The target is the PCI domain of COP9 signalosome subunit 1 from the fungus Emericella nidulans. The site in question is a largely helical surface with a few connecting loops, and the binder is a 65-residue miniprotein built from two helices.

Target sequence: SYLEAANSFIATDPSLGDTFNEVLTSNDVAVYGGLCALASMDRNELQRRVLDNSSFRNFLELEPHIRRAISFFCNSKFRPCLEILEAYRADYLLDIHLQRHVQVLYNRIRTKSIQQYLIPFNRVSLESMAKIFVLGNPTSQSSQSDSKSAFVQELISLIQDGTLDARIDLEKHVLVSTQGDK

Starting binder: DDDDDDDDDEKKKKKKKKFKKFLKNFISLLKQLMKLDEDDDEDSEEKIEKIIDQMINLFRKFLDN

This is the structural model for those sequences.
């Protein structure tokens, strides 16, 4: 299997052996491969090319949280997807040096999740979106208001840079899709 | 394929060789990301995103084959 091949290759390759074991593992390759797939592929591509690809799916079992995140994304369960990624962020890293690079991937995955969530809606309340995309403890009263305000600013930024084809109606507290409006 | 005799080992060796080649190239890109760990300026972010795009392209190419 790919797991046996990866372990054998890493253990016996003189260019990768000792150095890779000190810095990179087969688990780290599975994490970054899965994150790259999540960052770049839509749900249809992820299902066909990753989850239905038994050889690569078996390799992802080195990091079952990544496979679960991909499954959640494919099923439009974006909050569980993002929560798993955030909960295991520290476990994914080789060390402190790569945590910032993982954040680039996380930001791409988060933005992609927002885009995918909005596809079926012409109009959606910002409260409904916050229930999905504002992570952490939603029952924390003092930090919840600040997190929702930051999320609205995030949405504004994504609209301003053209990532989302939408408008925000701050009076009614809704996001209105302009995708396909003509 | 339902034939799991020793003659099918050639197909398994080709898959294993392709995967090892993917691993080598992917790990090389990960090492490049590690070399950028102390560069926290705007040029570093562009380089990081470029390497991530290269990782994505490598991964997509591997899945196509």
């Amino acid at each position: 299997s790919y797991l046996e091949a990866a372990n054998s290759f890493i253990a016996t390759d003189p260019s990768l052996g000792d150095t890779f074991n000190e810095v990179l593992t087969s688990n780290d390759v599975a994490v970054y491969g899965g994150l790259c797939a999540l960052a770049s592929m839509d749900r249809n591509e992820l299902q066909r090319r990753v989850l239905d690809n038994s050889s690569f799916r078996n390799f992802l079992e080195l990091e079952p949280h990544i496979r679960r995140a991909i499954s959640f994304f494919c099923n439009s369960k974006f909050r569980p997807c993002l929560e798993i990624l955030e909960a295991y962020r520290a476990d994914y890293l080789l060390d402190i040096h790569l945590q910032r690079h993982v954040q680039v991937l996380y930001n791409r995955i988060r933005t992609k999740s927002i885009q995918q969530y909005l596809i079926p809606f012409n109009r959606v309340s910002l409260e409904s979106m916050a229930k999905i995309f504002v992570l952490g403890n939603p029952t924390s009263q003092s930090s919840q208001s600040d997190s929702k305000s930051a999320f609205v600013q995030e949405l504004i930024s994504l609209i301003q840079d053209g990532t989302l084809d939408a408008r925000i109606d701050l009076e009614k507290h809704v996001l209105v899709s302009t995708q396909g409006d003509k | 394929d339902d034939d799991d005799d020793d003659d099918d080992d050639e197909k398994k060796k080709k898959k294993k060789k392709k995967f090892k080649k993917f691993l080598k190239n992917f790990i090389s890109l990960l090492k490049q990301l590690m070399k950028l760990d102390e560069d926290d300026d705007e040029d570093s972010e562009e380089k990081i995103e470029k390497i991530i795009d290269q990782m994505i392209n490598l991964f997509r190419k591997f899945l196509d084959n």

All structures and binding effects described here are predicted by computer, and none has been measured at the bench. Each candidate is made from the best design so far, the baseline, and compared with it. Substituted residues belong to the binder, and the residues they touch belong to the target.

The starting binder has no reliable placement on the target, so its residues have no known partners. The first candidate combines Phe26→Ile and Met34→Trp in the first helix with Ile52→Tyr in the second. The set is predicted to be damaging. The binder still cannot be placed, so contacts offer no explanation.

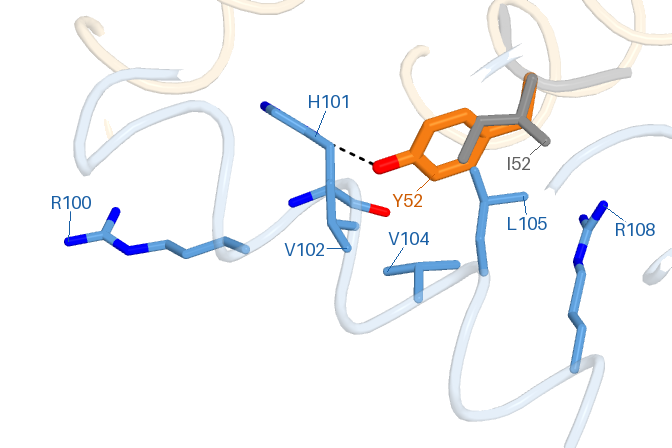
Ile52→Tyr near target Val104, Leu105 and Arg108, with the old side chain gray, the new one orange and target residues blue. In every panel, a dashed line is a polar contact in that particular model; the text follows the consensus of the predictions, so the two can differ.

Lys24→Met removes a positive charge from the first helix. It is predicted to be tolerated, with no real gain and still no settled position, so the baseline stays.

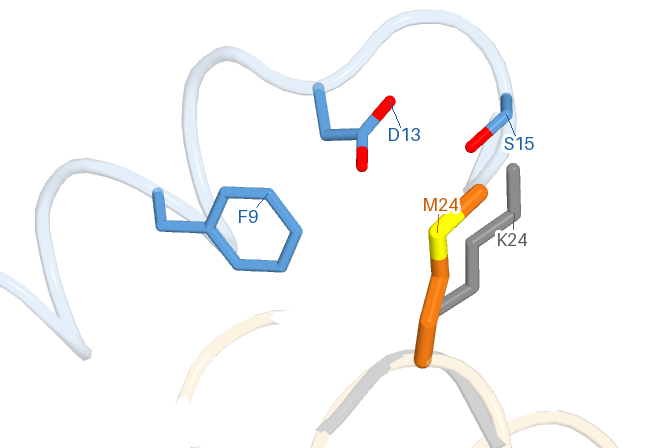
Lys24→Met with target Phe9, Asp13 and Ser15.

Next, Leu36→Ile is paired with Phe59→Asp, one in each helix. The prediction is that they are damaging. An acid in place of an aromatic ring may disrupt nonpolar packing, but there is no trustworthy complex to check.

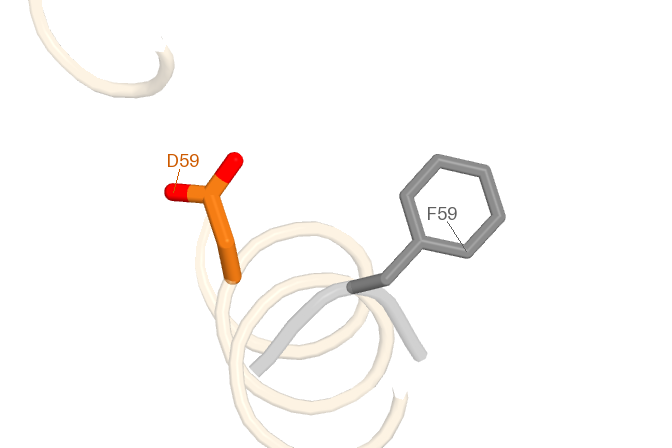
Phe59→Asp in superposed binders, with no target residue close enough to draw.

Asp40→Thr takes an acid out of the loop between the helices. This is predicted to be advantageous and becomes the baseline. The binder now has a defined position, though Thr40 only grazes the target's Arg100. That contact explains little, and easing repulsion within the very acidic loop may matter more.

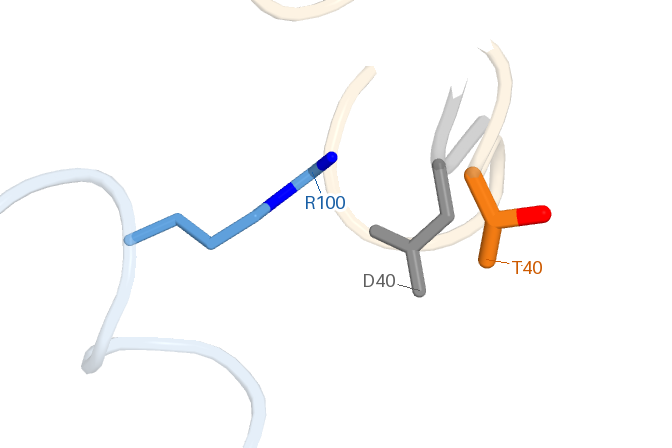
Asp40→Thr in superposed binders, beside target Arg100.

In this baseline, Leu23 rests on the target's Ala6 and Phe9, and Phe26 on Val29, Tyr32 and Cys36. Leu23→Glu with Phe26→Tyr is predicted to be damaging, and the placement becomes uncertain again. Both add polar groups to a mostly nonpolar contact, so either could be responsible.

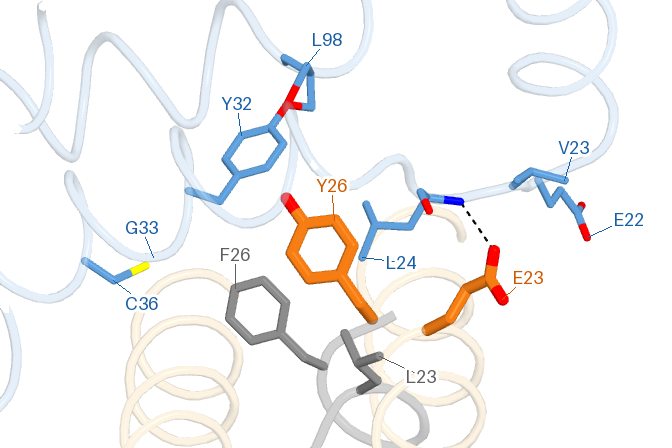
Leu23→Glu and Phe26→Tyr, with target residues including Leu24, Tyr32 and Cys36.

Phe19→Leu and Phe62→Ile replace two rings, the first touching the target's Tyr2, Ala5, Ala6 and Phe59, the second its Phe56. Together they are predicted to be damaging, leaving no dependable binding geometry. Two smaller, branched side chains may cover this aromatic patch poorly.

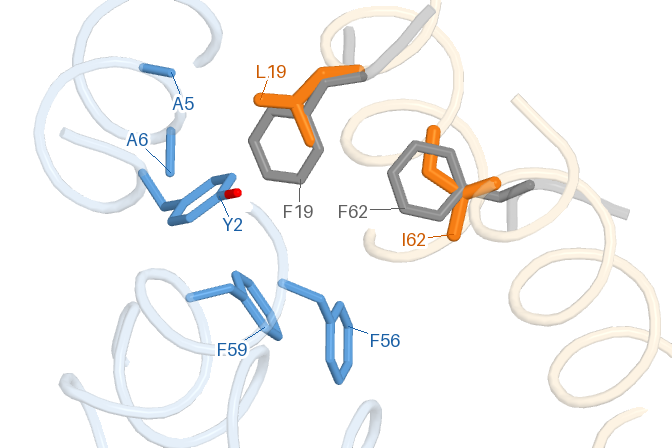
Phe19→Leu and Phe62→Ile with target Tyr2, Ala5, Ala6, Phe56 and Phe59.

Another candidate makes Met34→Lys, where methionine lies against the target's Glu22 and Leu24, and Phe62→Trp, at the Phe56 contact. The pair is predicted to be advantageous and is carried forward. Lys34 forms a salt bridge with Asp28, while Trp62 keeps Phe56 and reaches Tyr2. Binder Asp37 also shifts from the target's His97 toward Gln99 and Arg100. Better charge matching and a broader ring are both plausible reasons.

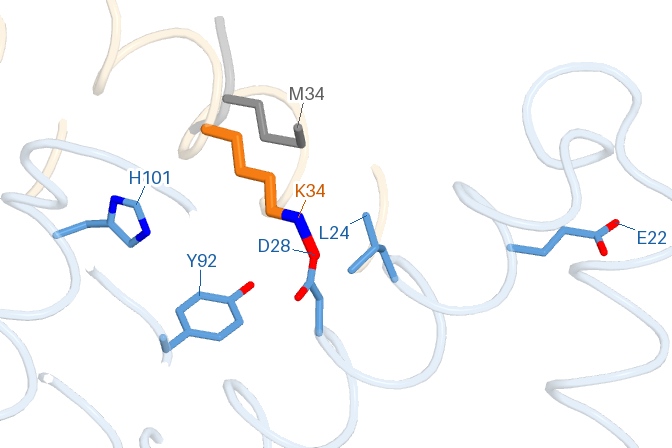
Met34→Lys with target Glu22, Leu24 and Asp28.

Leu30→Phe and Asp37→Glu each enlarge a side chain. Leu30 touches the target's Val29 and Tyr32, while Asp37 hydrogen-bonds to His101 and to the backbone of Arg100 and His101. The combination is predicted to be damaging. Phe30 reaches Val23, Leu24 and Leu98, and Glu37 gains a salt bridge with Arg100, but the hydrogen bonds disappear. They may be worth more than the new contacts.

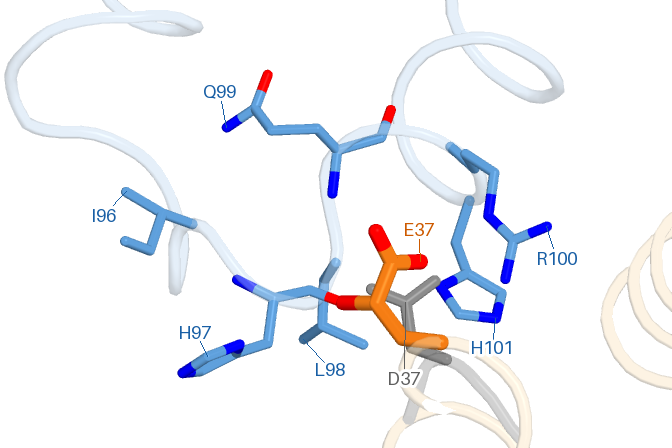
Asp37→Glu with target His97, Arg100 and His101.

Lys24 lies on the target's Phe9, and Glu49 forms a salt bridge with its Arg108. Lys24→Trp plus Glu49→Trp is predicted to be severely damaging, with no credible placement left. Added bulk or the missing charge pair could be to blame.

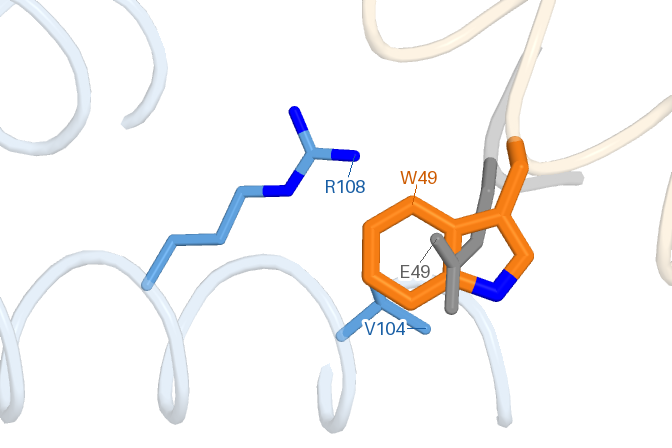
Glu49→Trp in a superposed model, with target Val104 and Arg108.

Glu49→Ala alters the same partner of Arg108, this time alone. It too is predicted to be severely damaging, and the binder again loses its defined position. Since a small replacement fares badly as well, the loss of the acid is the likely common cause.

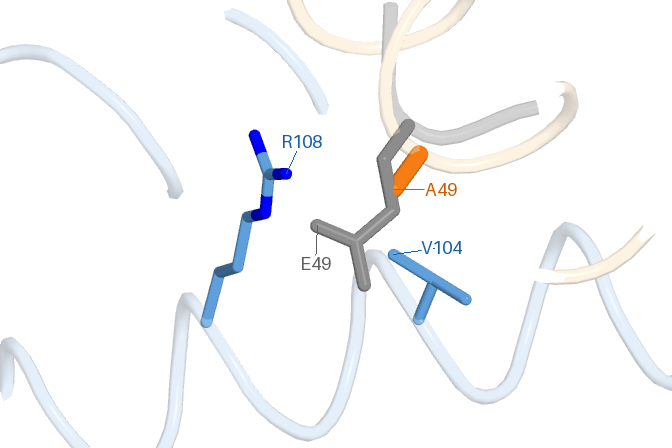
Glu49→Ala with target Val104 and Arg108.

Leu33→Tyr changes a contact with the target's His101, and Phe59→Met changes a ring seated against its Gly33, Ala37, Met41 and Phe56. The predicted effect is highly damaging, and the complex becomes uncertain. Tyrosine may crowd the histidine, or methionine may fill the ring's space poorly.

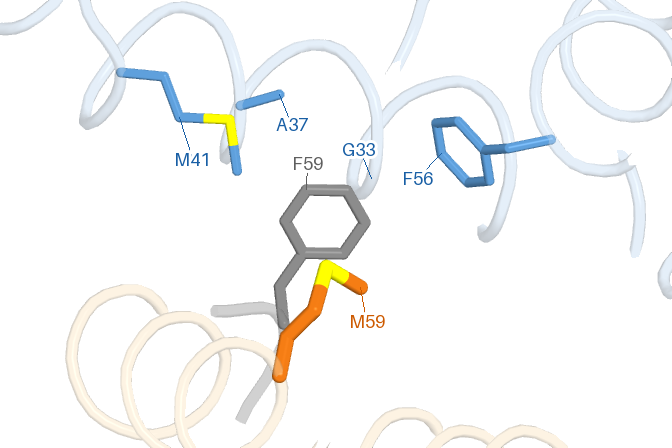
Phe59→Met in a superposed model, with target Gly33, Ala37, Met41 and Phe56.

Ile27→Leu comes with Lys31→Arg. Ile27 touches the target's Phe9 and Val29, whereas Lys31 has no lasting partner. These conservative substitutions are predicted to be strongly advantageous and join the baseline. Leu27 nestles among Ile10, Leu16, Leu24 and Val29, and Arg31 lies along Leu24 and hydrogen-bonds to the backbone of Ser15. Leucine's shape probably suits this nonpolar cluster, while arginine may secure its edge.

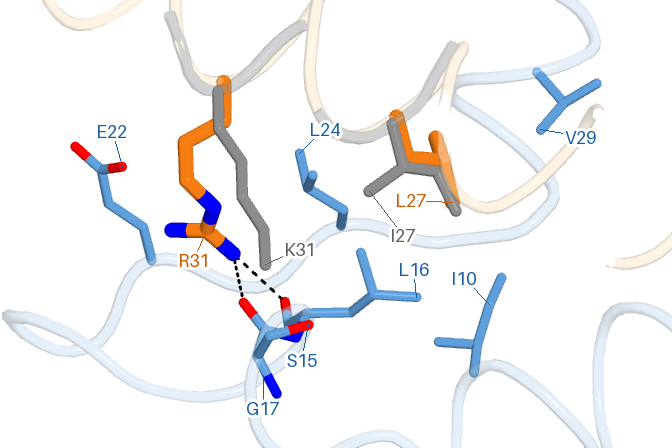
Ile27→Leu and Lys31→Arg with target Ile10, Ser15, Leu16, Leu24 and Val29.

Lys15→Tyr replaces a residue that just brushes the target's Tyr2, and Ile52→Tyr one that sits on Val104 and Leu105. This candidate is predicted to be very damaging and cannot be reliably placed. Tyrosine may be too large at position 52, which would also fit the first candidate, though it is never tested alone.

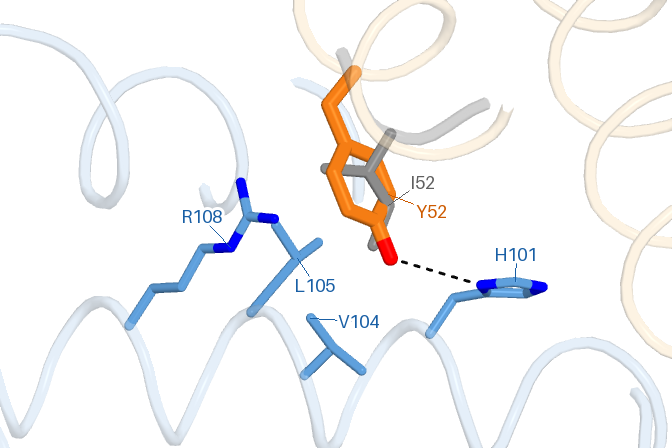
Ile52→Tyr with target His101, Val104, Leu105 and Arg108.

Lys16→Leu and Leu30→Ile both fall in the first helix, where Lys16 skims the target's Ala5 and Leu30 meets Leu24, Asp28 and Tyr32. The result is predicted to be advantageous, and both are kept. Leu16 packs against Phe9, Ile30 retains Asp28 and Tyr32, and binder Lys24 trades Phe9 for a salt bridge with Asp13. Extra nonpolar cover on Phe9 may contribute.

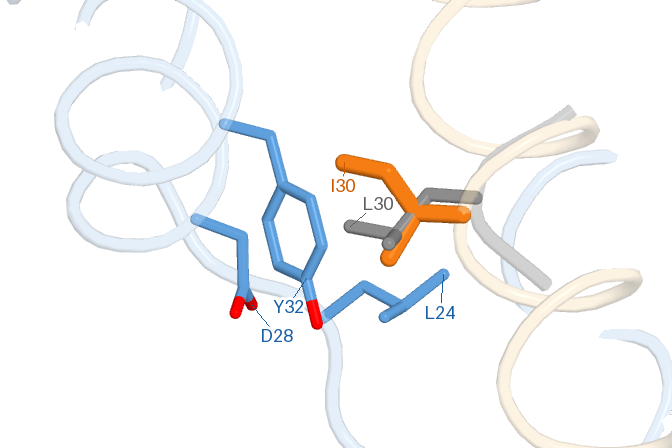
Leu30→Ile with target Leu24, Asp28 and Tyr32.

Asp37→Ser alters the residue hydrogen-bonded to the target's Arg100 and His101, while Leu63→Val shortens one in faint contact with Met41, Arg49, Val50 and Asn53. They are predicted to be tolerated, about level with the baseline, which stands. Val63 rests on Arg49, and Ser37 preserves the hydrogen bonds, suggesting that a short polar side chain matters more here than charge.

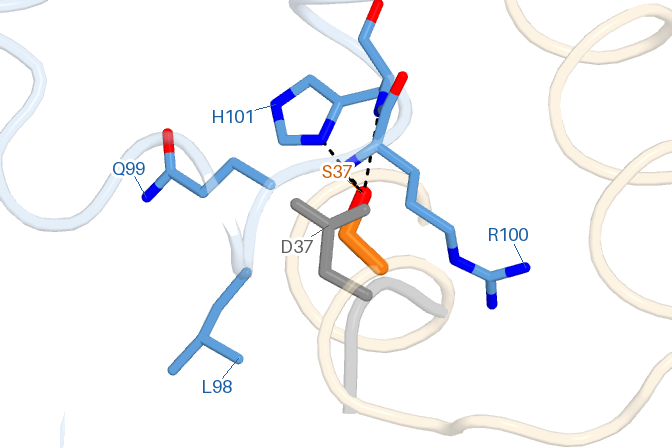
Asp37→Ser with target Gln99, Arg100 and His101.

Asp37→Ser is also tried with Phe19→Met and Ser44→Ala. Phe19 touches the target's Tyr2, Ala5, Ala6, Phe9 and Phe59, and Ser44 hydrogen-bonds to Arg100. The trio is predicted to be advantageous and becomes the baseline. Met19 keeps Tyr2, Ala5 and Ala6, Ser37 keeps its hydrogen bonds, and Ala44 hardly reaches Arg100. These direct contacts do not explain the gain. A small repositioning might, since binder Lys15 now engages the target's Tyr2 and Ser55, and binder Leu23 reaches Ile10.

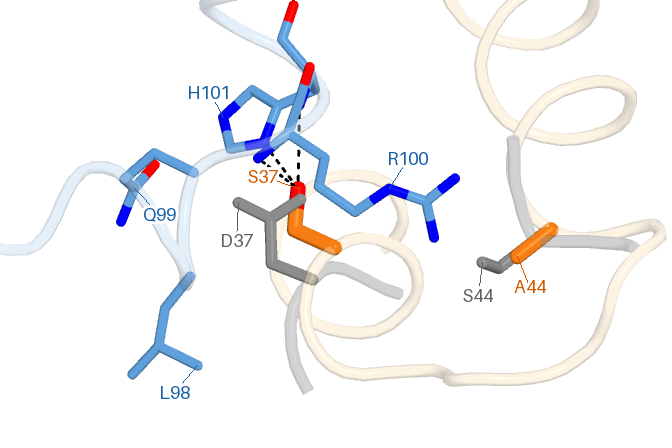
Asp37→Ser and Ser44→Ala with target Gln99, Arg100 and His101.

That candidate is the best overall, with a confidently modelled interface and far better predicted binding than the start. It carries Lys16→Leu, Phe19→Met, Ile27→Leu, Leu30→Ile, Lys31→Arg, Met34→Lys, Asp37→Ser, Asp40→Thr, Ser44→Ala and Phe62→Trp.

Final binder: DDDDDDDDDEKKKKKLKKMKKFLKNFLSLIRQLKKLSEDTDEDAEEKIEKIIDQMINLFRKWLDN

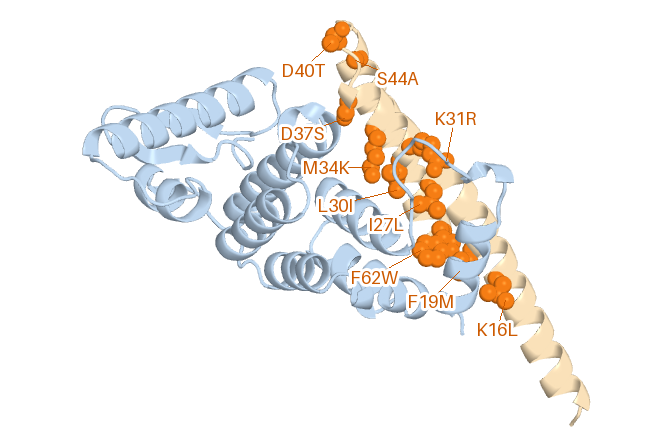
The final complex, with the target pale blue, the binder pale orange and side chains that differ from the start as orange spheres.

The predictions favor a well-fitted nonpolar face on both binder helices. On the first, Met19, Leu23, Phe26, Leu27 and Ile30 cover the target from Tyr2 and Phe9 across to Leu24 and Tyr32. On the second, a compact Ile52 meets the target's Val104 and Leu105, while aromatic Phe59 and Trp62 meet its Phe56. Most of these preferences rest on combined substitutions, so individual contributions remain uncertain.

Around that face, the models favor an acid at binder position 49 opposite the target's Arg108, and an uncharged threonine over aspartate at 40, both supported by single substitutions. They also favor a short hydrogen-bonding residue at 37, arginine at 31 to reach the target's backbone, and lysine at 34 near its Glu22 and Asp28. The clearest thing to avoid is losing Glu49. Polar groups at binder positions 23 and 26, extra bulk at 30, 33, 37 and 52, and removal of the rings at 59 and 62 also appear only in candidates predicted to bind less well.